The target was 6-hydroxypseudooxynicotine dehydrogenase complex subunit beta, from Paenarthrobacter nicotinovorans.

Target sequence: NAFRLTVEVNGVTHATDVEPRRLLADFLRDDLHLRGTRVGCEHGVCGSCTVLLDGQPVRSCTVLAVQANNSRIETVESLQKDGQLHPLQRSFSKCHALQCGFCTSGFLMTLKPLYDDEDVTLDATSAREAISGNICRCTGYQQIVEATVDAFHCRDHND

Starting minibinder: GHYKSISDLIKRVHAKVFKFARQQLEMVLAVKGADTSEVVAQHRKLAGAMAEIMNAKNPSGAQSEKFYRLDAETLRLVREFLRRHH

The predicted pose of the binder on its target:
């Protein structure tokens, strides 16, 4: 039972046969070798597997690969271009929000569409709300909030 | 981008996730002659959690965690169903 999947991932179109039960996360990690997408918890709730599907965050560990047919996917690998970190990654590094490694890609993907929307500004309270669906078992939540606020501040003040 | 609030964004994100869960249910229901009752019952629990988020003024992290836990369990049952009825 094979399904002919056509999907654009990080700007590259892939056409291949997949089993209907294939998880999107397993497709990205094992078939496309995009290991930045992490599956970091036993309960499926941590958000570490978050990717963008047609510009919106989805948990790739709860989506079947066939459900991404004719769609566009962005993973954390797409943030760094020409050896330069994305401003979100830069603020996370600056604020020491990269300690865990397993959950960070999910937070970055959750924040990316908000960062791209010039009408969205986040303070500490709204940043906590925006990431409330992601769980980090590290002691880095405050650092993630600080990194988020820093990134949006730098964007808004042309830094 | 014209998000009226972060709560509106959260609701839209969860609604997209629920759309994928609905597609998974449709895959299950398309199998003729199969007992789909376990998947249907689980999907109803997920739909209830979705309704709680949509009705909240400010969806909480606990509501989101409950939703994603039910979504993961729903997919687990869908994948087991598809395995049995390939």
């Amino acid at each position: 039972n094979a399904f002919r999947l056509t999907v654009e991932v990080n700007g590259v179109t892939h056409a291949t046969d997949v089993e209907p039960r294939r998880l999107l996360a397993d497709f990205l990690r094992d078939d496309l070798h995009l290991r930045g997408t992490r599956v970091g918890c036993e309960h499926g709730v941590c958000g570490s597997c978050t990717v963008l599907l047609d510009g919106q965050p989805v948990r790739s560990c709860t989506v079947l690969a066939v459900q991404a047919n004719n769609s566009r996917i962005e993973t954390v690998e797409s943030l760094q271009k020409d050896g330069q970190l994305h401003p979100l990654q830069r603020s996370f590094s600056k604020c020491h929000a990269l300690q865990c490694g397993f959950c960070t890609s999910g937070f970055l993907m959750t924040l990316k569409p908000l960062y791209d929307d010039e009408d969205v500004t986040l303070d500490a309270t709204s940043a906590r709300e925006a990431i409330s669906g992601n769980i980090c078992r590290c002691t880095g939540y405050q650092q993630i909030v600080e990194a988020t606020v820093d990134a949006f501040h730098c964007r808004d003040h042309n830094d | 981008g014209h998000y009226k609030s972060i709560s509106d964004l959260i609701k839209r994100v969860h609604a997209k996730v629920f759309k994928f869960a609905r597609q998974q249910l449709e895959m299950v229901l398309a199998v003729k002659g199969a007992d789909t009752s376990e998947v249907v019952a689980q999907h109803r629990k997920l739909a209830g959690a979705m309704a709680e988020i949509m009705n909240a003024k400010n969806p909480s992290g606990a509501q989101s965690e409950k939703f994603y836990r039910l979504d993961a369990e729903t997919l687990r049952l869908v994948r087991e169903f598809l395995r049995r009825h390939h």

All structures and binding effects here are computed, not measured, and may be mistaken.

## Trial 1

We begin with K16Q+R83W. The binder's K16 hydrogen-bonded to the target's L53 backbone and lay against Q56 and V58, while R83 touched target R21. The pair ranked better and became the working design. Q16 only grazed the target, and W83 stayed against R21. Removing a positive charge beside that arginine may have helped, though neither mutation was tested alone.

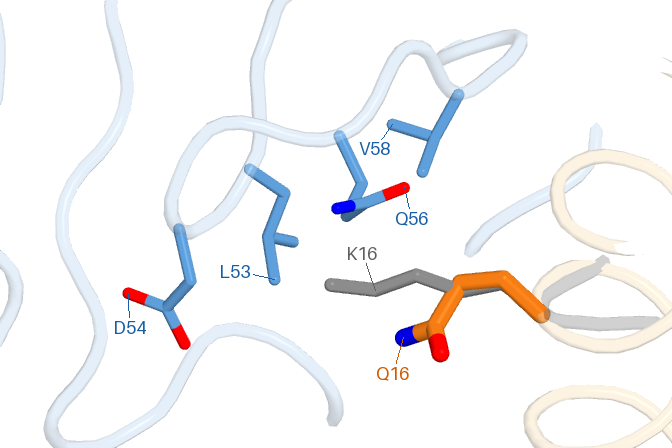
K16Q, with the old side chain gray, the new one orange, and target L53, D54, Q56 and V58 blue. Throughout, dashed lines are the polar contacts of just the one model drawn; the description keeps to bonds found in a majority of the models.

## Trial 2

Next came H2K+L75S+R79Y. H2 contacted target D119; in helix 3, L75 and R79 both rested on target L23 and L64, and R79 bonded to the R21 backbone. This ranked far worse, and the binder could not be placed reliably. Losing leucine from a hydrophobic patch is one plausible cause.

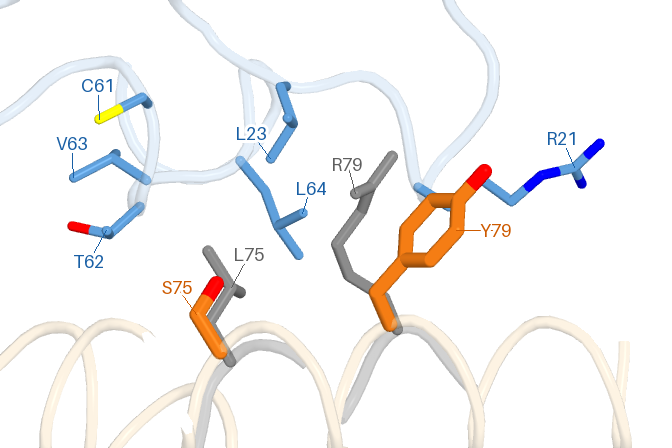
L75S+R79Y beside target R21, L23, T62 and L64.

## Trial 3

Q23R replaced a helix 1 glutamine that hydrogen-bonded to target Q67. It was predicted to be severely damaging. The arginine hardly met Q67, suggesting that a long, charged side chain substitutes poorly for the amide here.

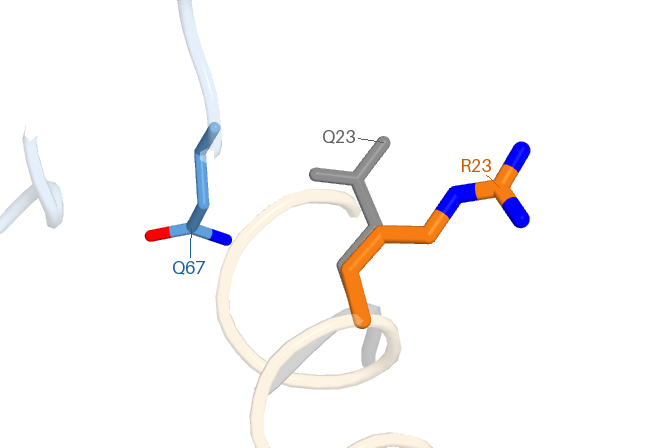
Q23R beside target Q67.

## Trial 4

L9I reshaped a helix 1 side chain lying against target L114. The ranking hardly moved, and leucine stayed. Isoleucine reached L114 too, so the two probably did the same hydrophobic job.

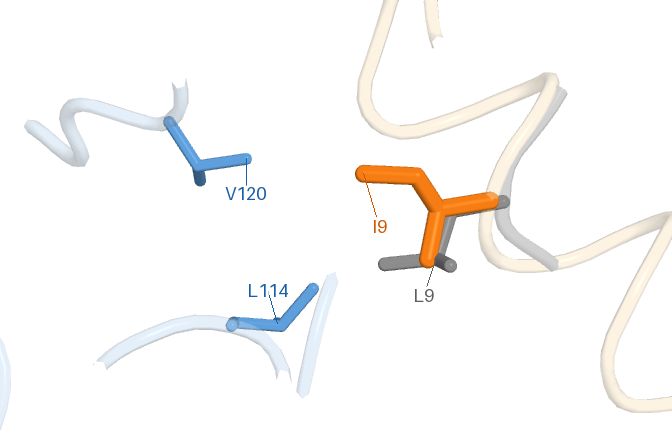
L9I with target L114 and V120.

## Trial 5

In V13M+Y68D+R69T, V13 had touched target P57, Y68 had covered target G44, V45 and R59, and R69 had skimmed H43 and V45. The variant ranked far worse, with no dependable binding arrangement. Trading an aromatic ring for a small acid could be responsible, but so could the other mutations.

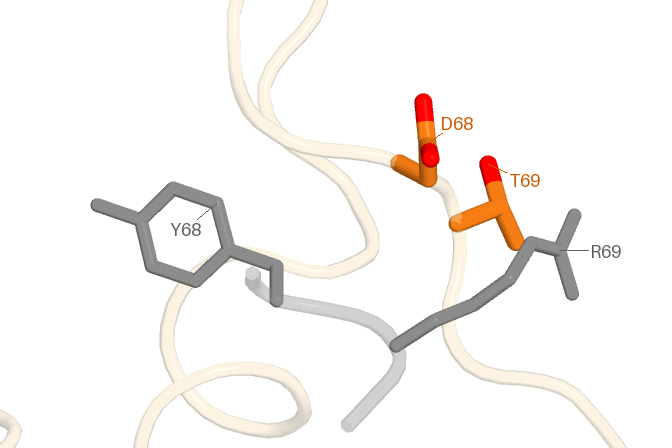
Y68D+R69T, with the old binder overlaid on the new pose.

## Trial 6

H2R+H86Q altered both ends of the binder, where H2 contacted target D119 and H86 brushed target N1. The pair was predicted to be tolerated, with no gain, and was not kept. Both replacements touched the same partners, suggesting that these loops need not carry histidine.

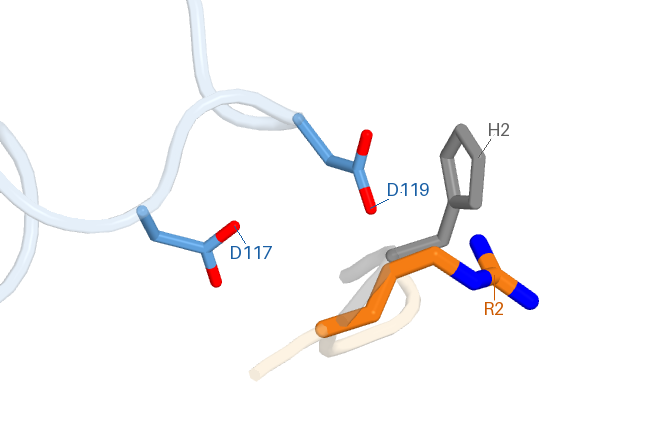
H2R near target D117 and D119.

## Trial 7

S64Q lengthened a helix 3 residue that had no lasting contact with the target. It ranked better and joined the working design. Glutamine hydrogen-bonded to target S132 and settled against G133, apparently bridging a gap too wide for serine.

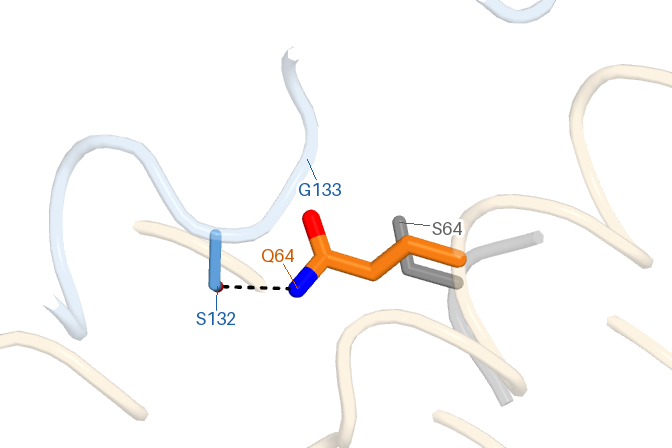
S64Q with target S132 and G133.

## Trial 8

Now consider E65L+Y68F+W83L. E65 lightly touched target V45 and I135, Y68 leaned on V45 and R59, and W83 on R21. Predicted damage was severe, and no convincing complex emerged. Each mutation removed hydrogen-bonding capacity, but the contacts did not single out a cause.

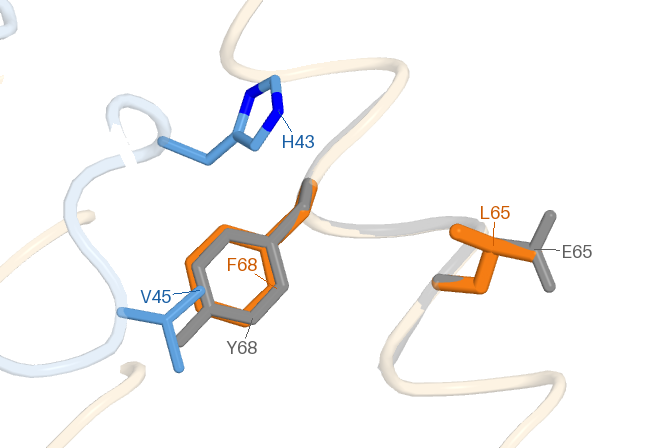
E65L+Y68F near target H43 and V45, with the old binder overlaid on the new pose.

## Trial 9

I10N+D71S changed an isoleucine resting on target E129 and an aspartate hydrogen-bonded to target T62. The result ranked slightly worse. N10 bonded to the E129 backbone, but S71 scarcely reached T62 and binder Q64 lost its contacts, perhaps outweighing that gain.

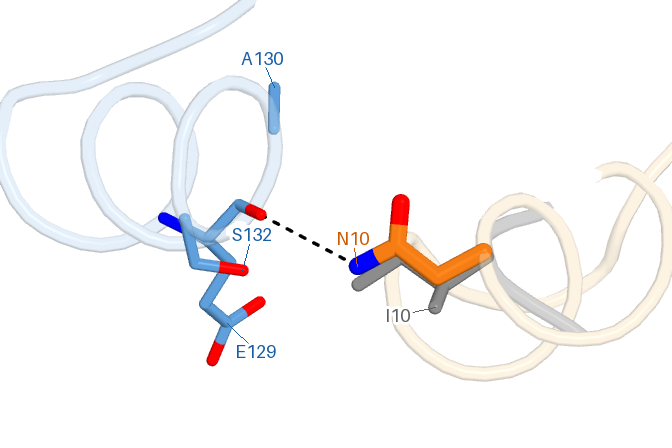
I10N with target E129, A130 and S132.

## Trial 10

D71Y changed the same partner of target T62 on its own. It ranked worse. Tyrosine lay against T62 and bonded to its backbone, while binder L75 lost target L23. The bulky ring may have disturbed how helix 3 sat.

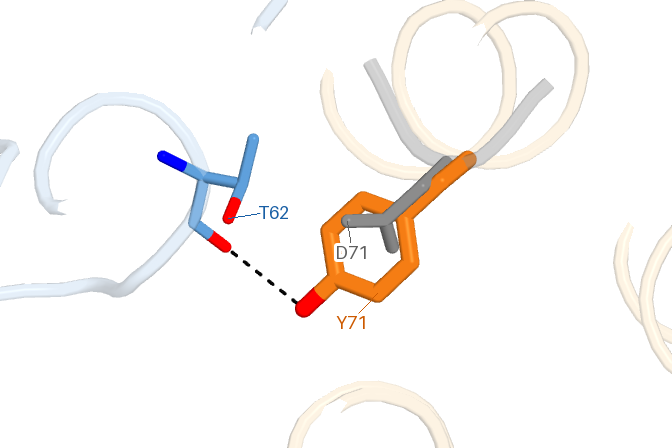
D71Y beside target T62.

## Trial 11

Q64S+W83Q replaced the glutamine bonded to target S132 and the tryptophan against target R21. The combination was predicted to be damaging. Q83 still touched R21, but S64 only grazed target G133. The lost hydrogen bond probably contributed, in line with trial 7.

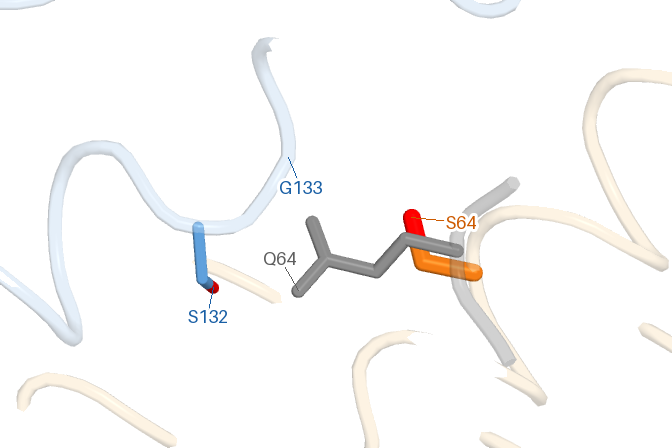
Q64S with target S132 and G133.

## Trial 12

With G1D+H2N+I6H we return to the binder's N-terminus. G1 skimmed target D117 and D119, H2 now had no regular partner, and I6 nestled among target L122, E129 and A130. This ranked worse. Neither N2 nor H6 held a contact, and D1 sat near E129, so lost packing and charge repulsion are both plausible causes.

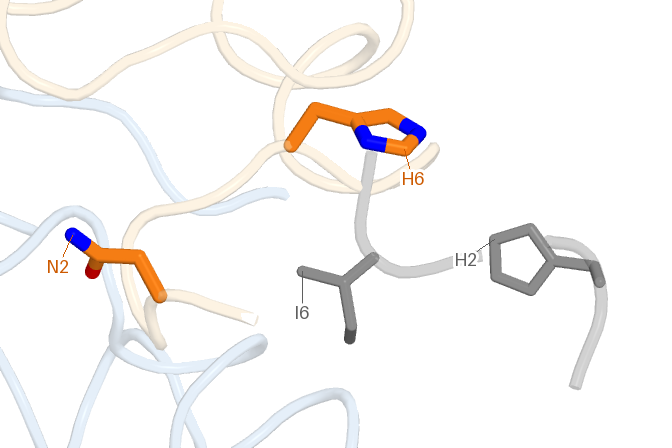
H2N+I6H, with the old binder overlaid on the new pose.

## Trial 13

Q23H offered target Q67 a different partner in place of its hydrogen-bonded glutamine. The variant ranked worse. Histidine kept a bond to Q67, while binder Y3 and L9 lost distant hydrophobic contacts. Glutamine's shape may therefore matter as well as its bond.

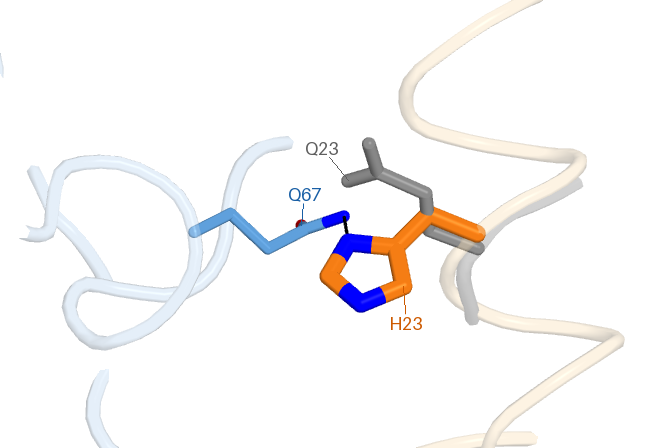
Q23H beside target Q67.

## Trial 14

G1I+E65H changed two residues with only glancing contacts, G1 at target D117 and D119, and E65 at target V45 and I135. It ranked far worse, leaving the binder's placement uncertain. Such light contacts do not explain this, although E65 was also replaced in trial 8.

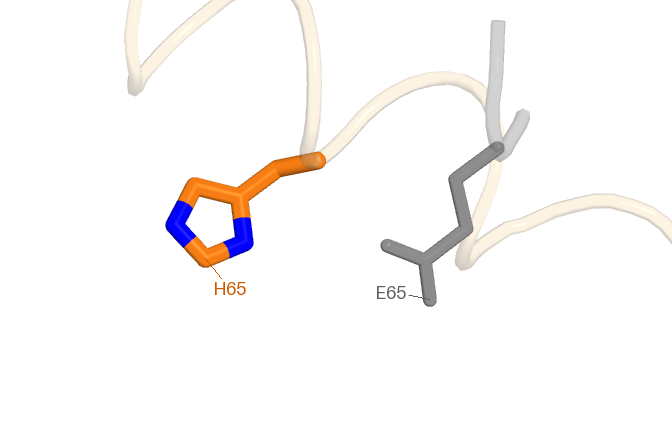
E65H, with the old binder overlaid on the new pose.

## Trial 15

F20L+Y68R removed two aromatic rings: F20 lay on target L53, V58, V63 and Q67, and Y68 on target V45 and R59. The pair ranked about level with the working design and was set aside. L20 kept all those partners except V63, probably preserving enough hydrophobic packing. R68 touched target G133 and, despite their shared charge, R59, while binder Q64 lost its contacts.

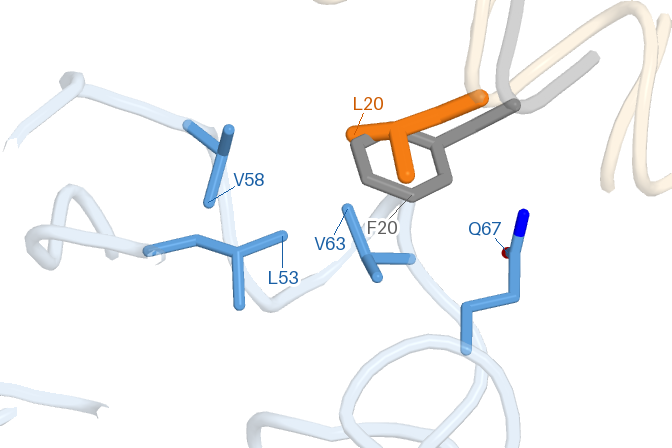
F20L among target L53, V58, V63 and Q67.

## Trial 16

Before Q24N+A72T+W83D, Q24 hydrogen-bonded to target Q67 and the T62 backbone, A72 touched target H43, and W83 touched R21. Together the mutations were predicted to be damaging. T72 gained a bond to the H43 backbone and D83 a salt bridge with R21, but both N24 and binder D71 lost their bonds to T62. Asparagine may have been too short to bridge two partners.

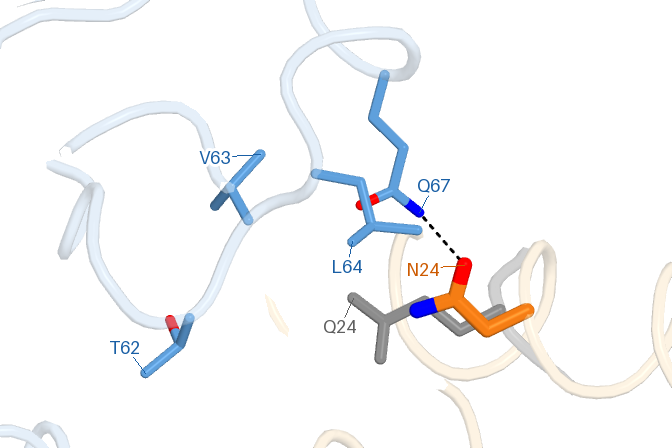
Q24N with target T62, V63, L64 and Q67.

## Trial 17

Q64L put a nonpolar side chain where glutamine bonded to target S132 and touched G133. It ranked worse. Leucine reached both residues but could not form the hydrogen bond, suggesting that glutamine's polar tip mattered beyond its size.

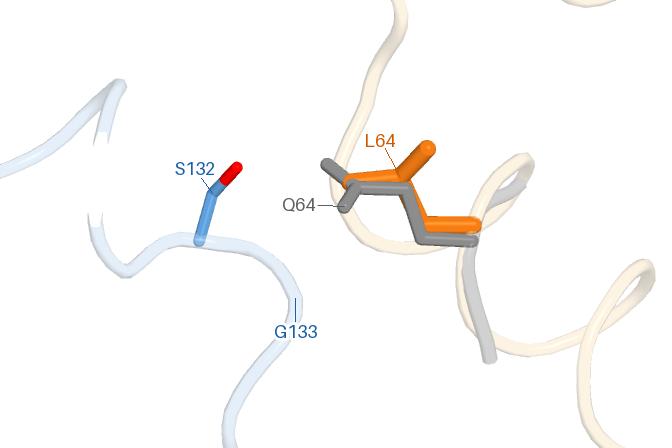
Q64L with target S132 and G133.

## Trial 18

L9F+V17Q+G61Q enlarged three residues. L9 touched target L114, V17 had no consistent partner, and G61 brushed target S132. The set was predicted to be advantageous and was carried forward. F9 spread across target P57, T110, P113 and L114; Q17 hydrogen-bonded to target T62 and the R59 backbone; Q61 met target S132 and bonded to Y141. Longer reach at any of these sites could explain the gain.

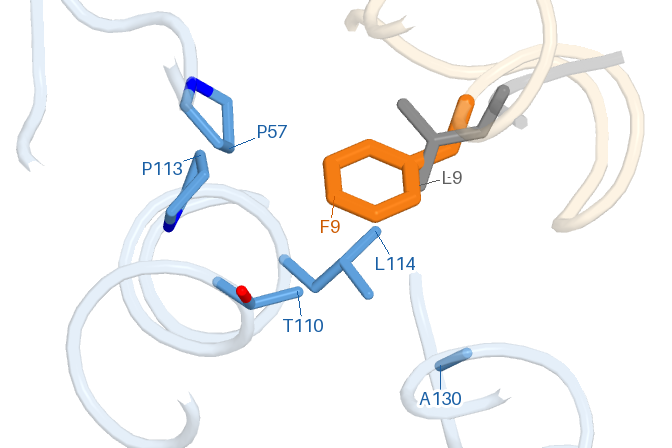
L9F among target P57, T110, P113, L114 and A130.

## Trial 19

F9Q exchanged the ring covering target P57, T110, P113 and L114 for an amide. The ranking was essentially unchanged, and F9 remained. Q9 only grazed P57 and L114, which suggests that the previous gain owed more to Q17, Q61 or both.

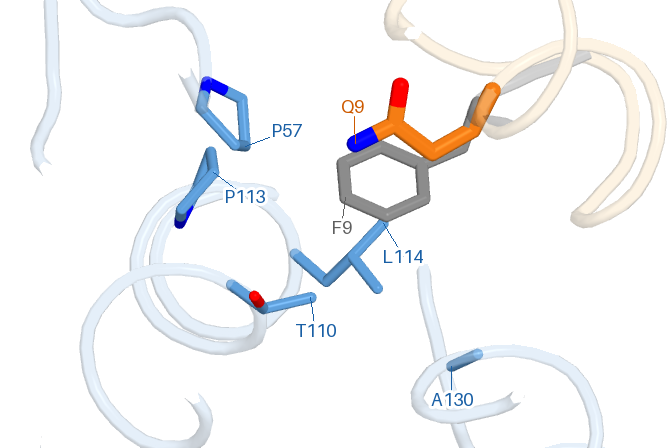
F9Q among target P57, T110, P113, L114 and A130.

## What the target wants

The best design came from trial 18 and carried L9F+K16Q+V17Q+G61Q+S64Q+R83W. It ranked far better than the start, with a confidently predicted interface.

Final sequence: GHYKSISDFIKRVHAQQFKFARQQLEMVLAVKGADTSEVVAQHRKLAGAMAEIMNAKNPSQAQQEKFYRLDAETLRLVREFLWRHH

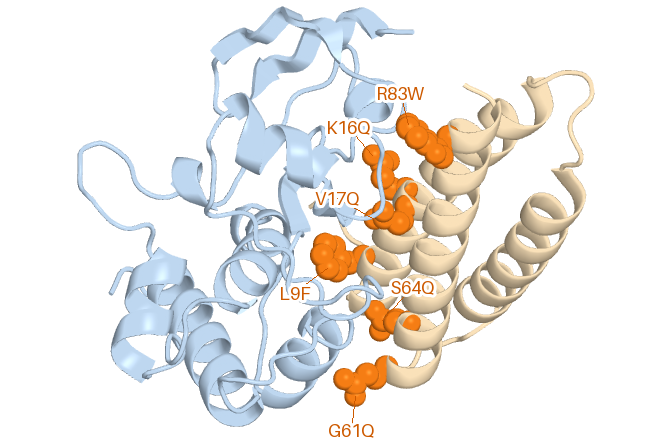
The final complex, with the target pale blue, the binder pale orange, and side chains that differ from the start as orange spheres.

The predictions favor neutral amides long enough to reach the target's polar groups. The clearest cases are binder Q23, facing target Q67, and Q64, facing target S132. Glutamines at 17, 24 and 61 also look useful, though they were tested only in combinations. At 71, aspartate bonded to target T62 is preferred over tyrosine.

Around these bonds, the models favor hydrophobic packing: binder I6 near target L122, F20 or possibly leucine over target L53 and V58, and L75 on target L23 and L64. Tryptophan at 83 appears suitable beside target R21. All of these also rest on combined mutations, whereas position 9 tolerated individual changes, even to a polar residue.

The predictions argue against arginine or histidine at 23, serine or leucine at 64 and, less certainly, replacing E65, putting an acid at 68, or making positions 6 and 75 polar.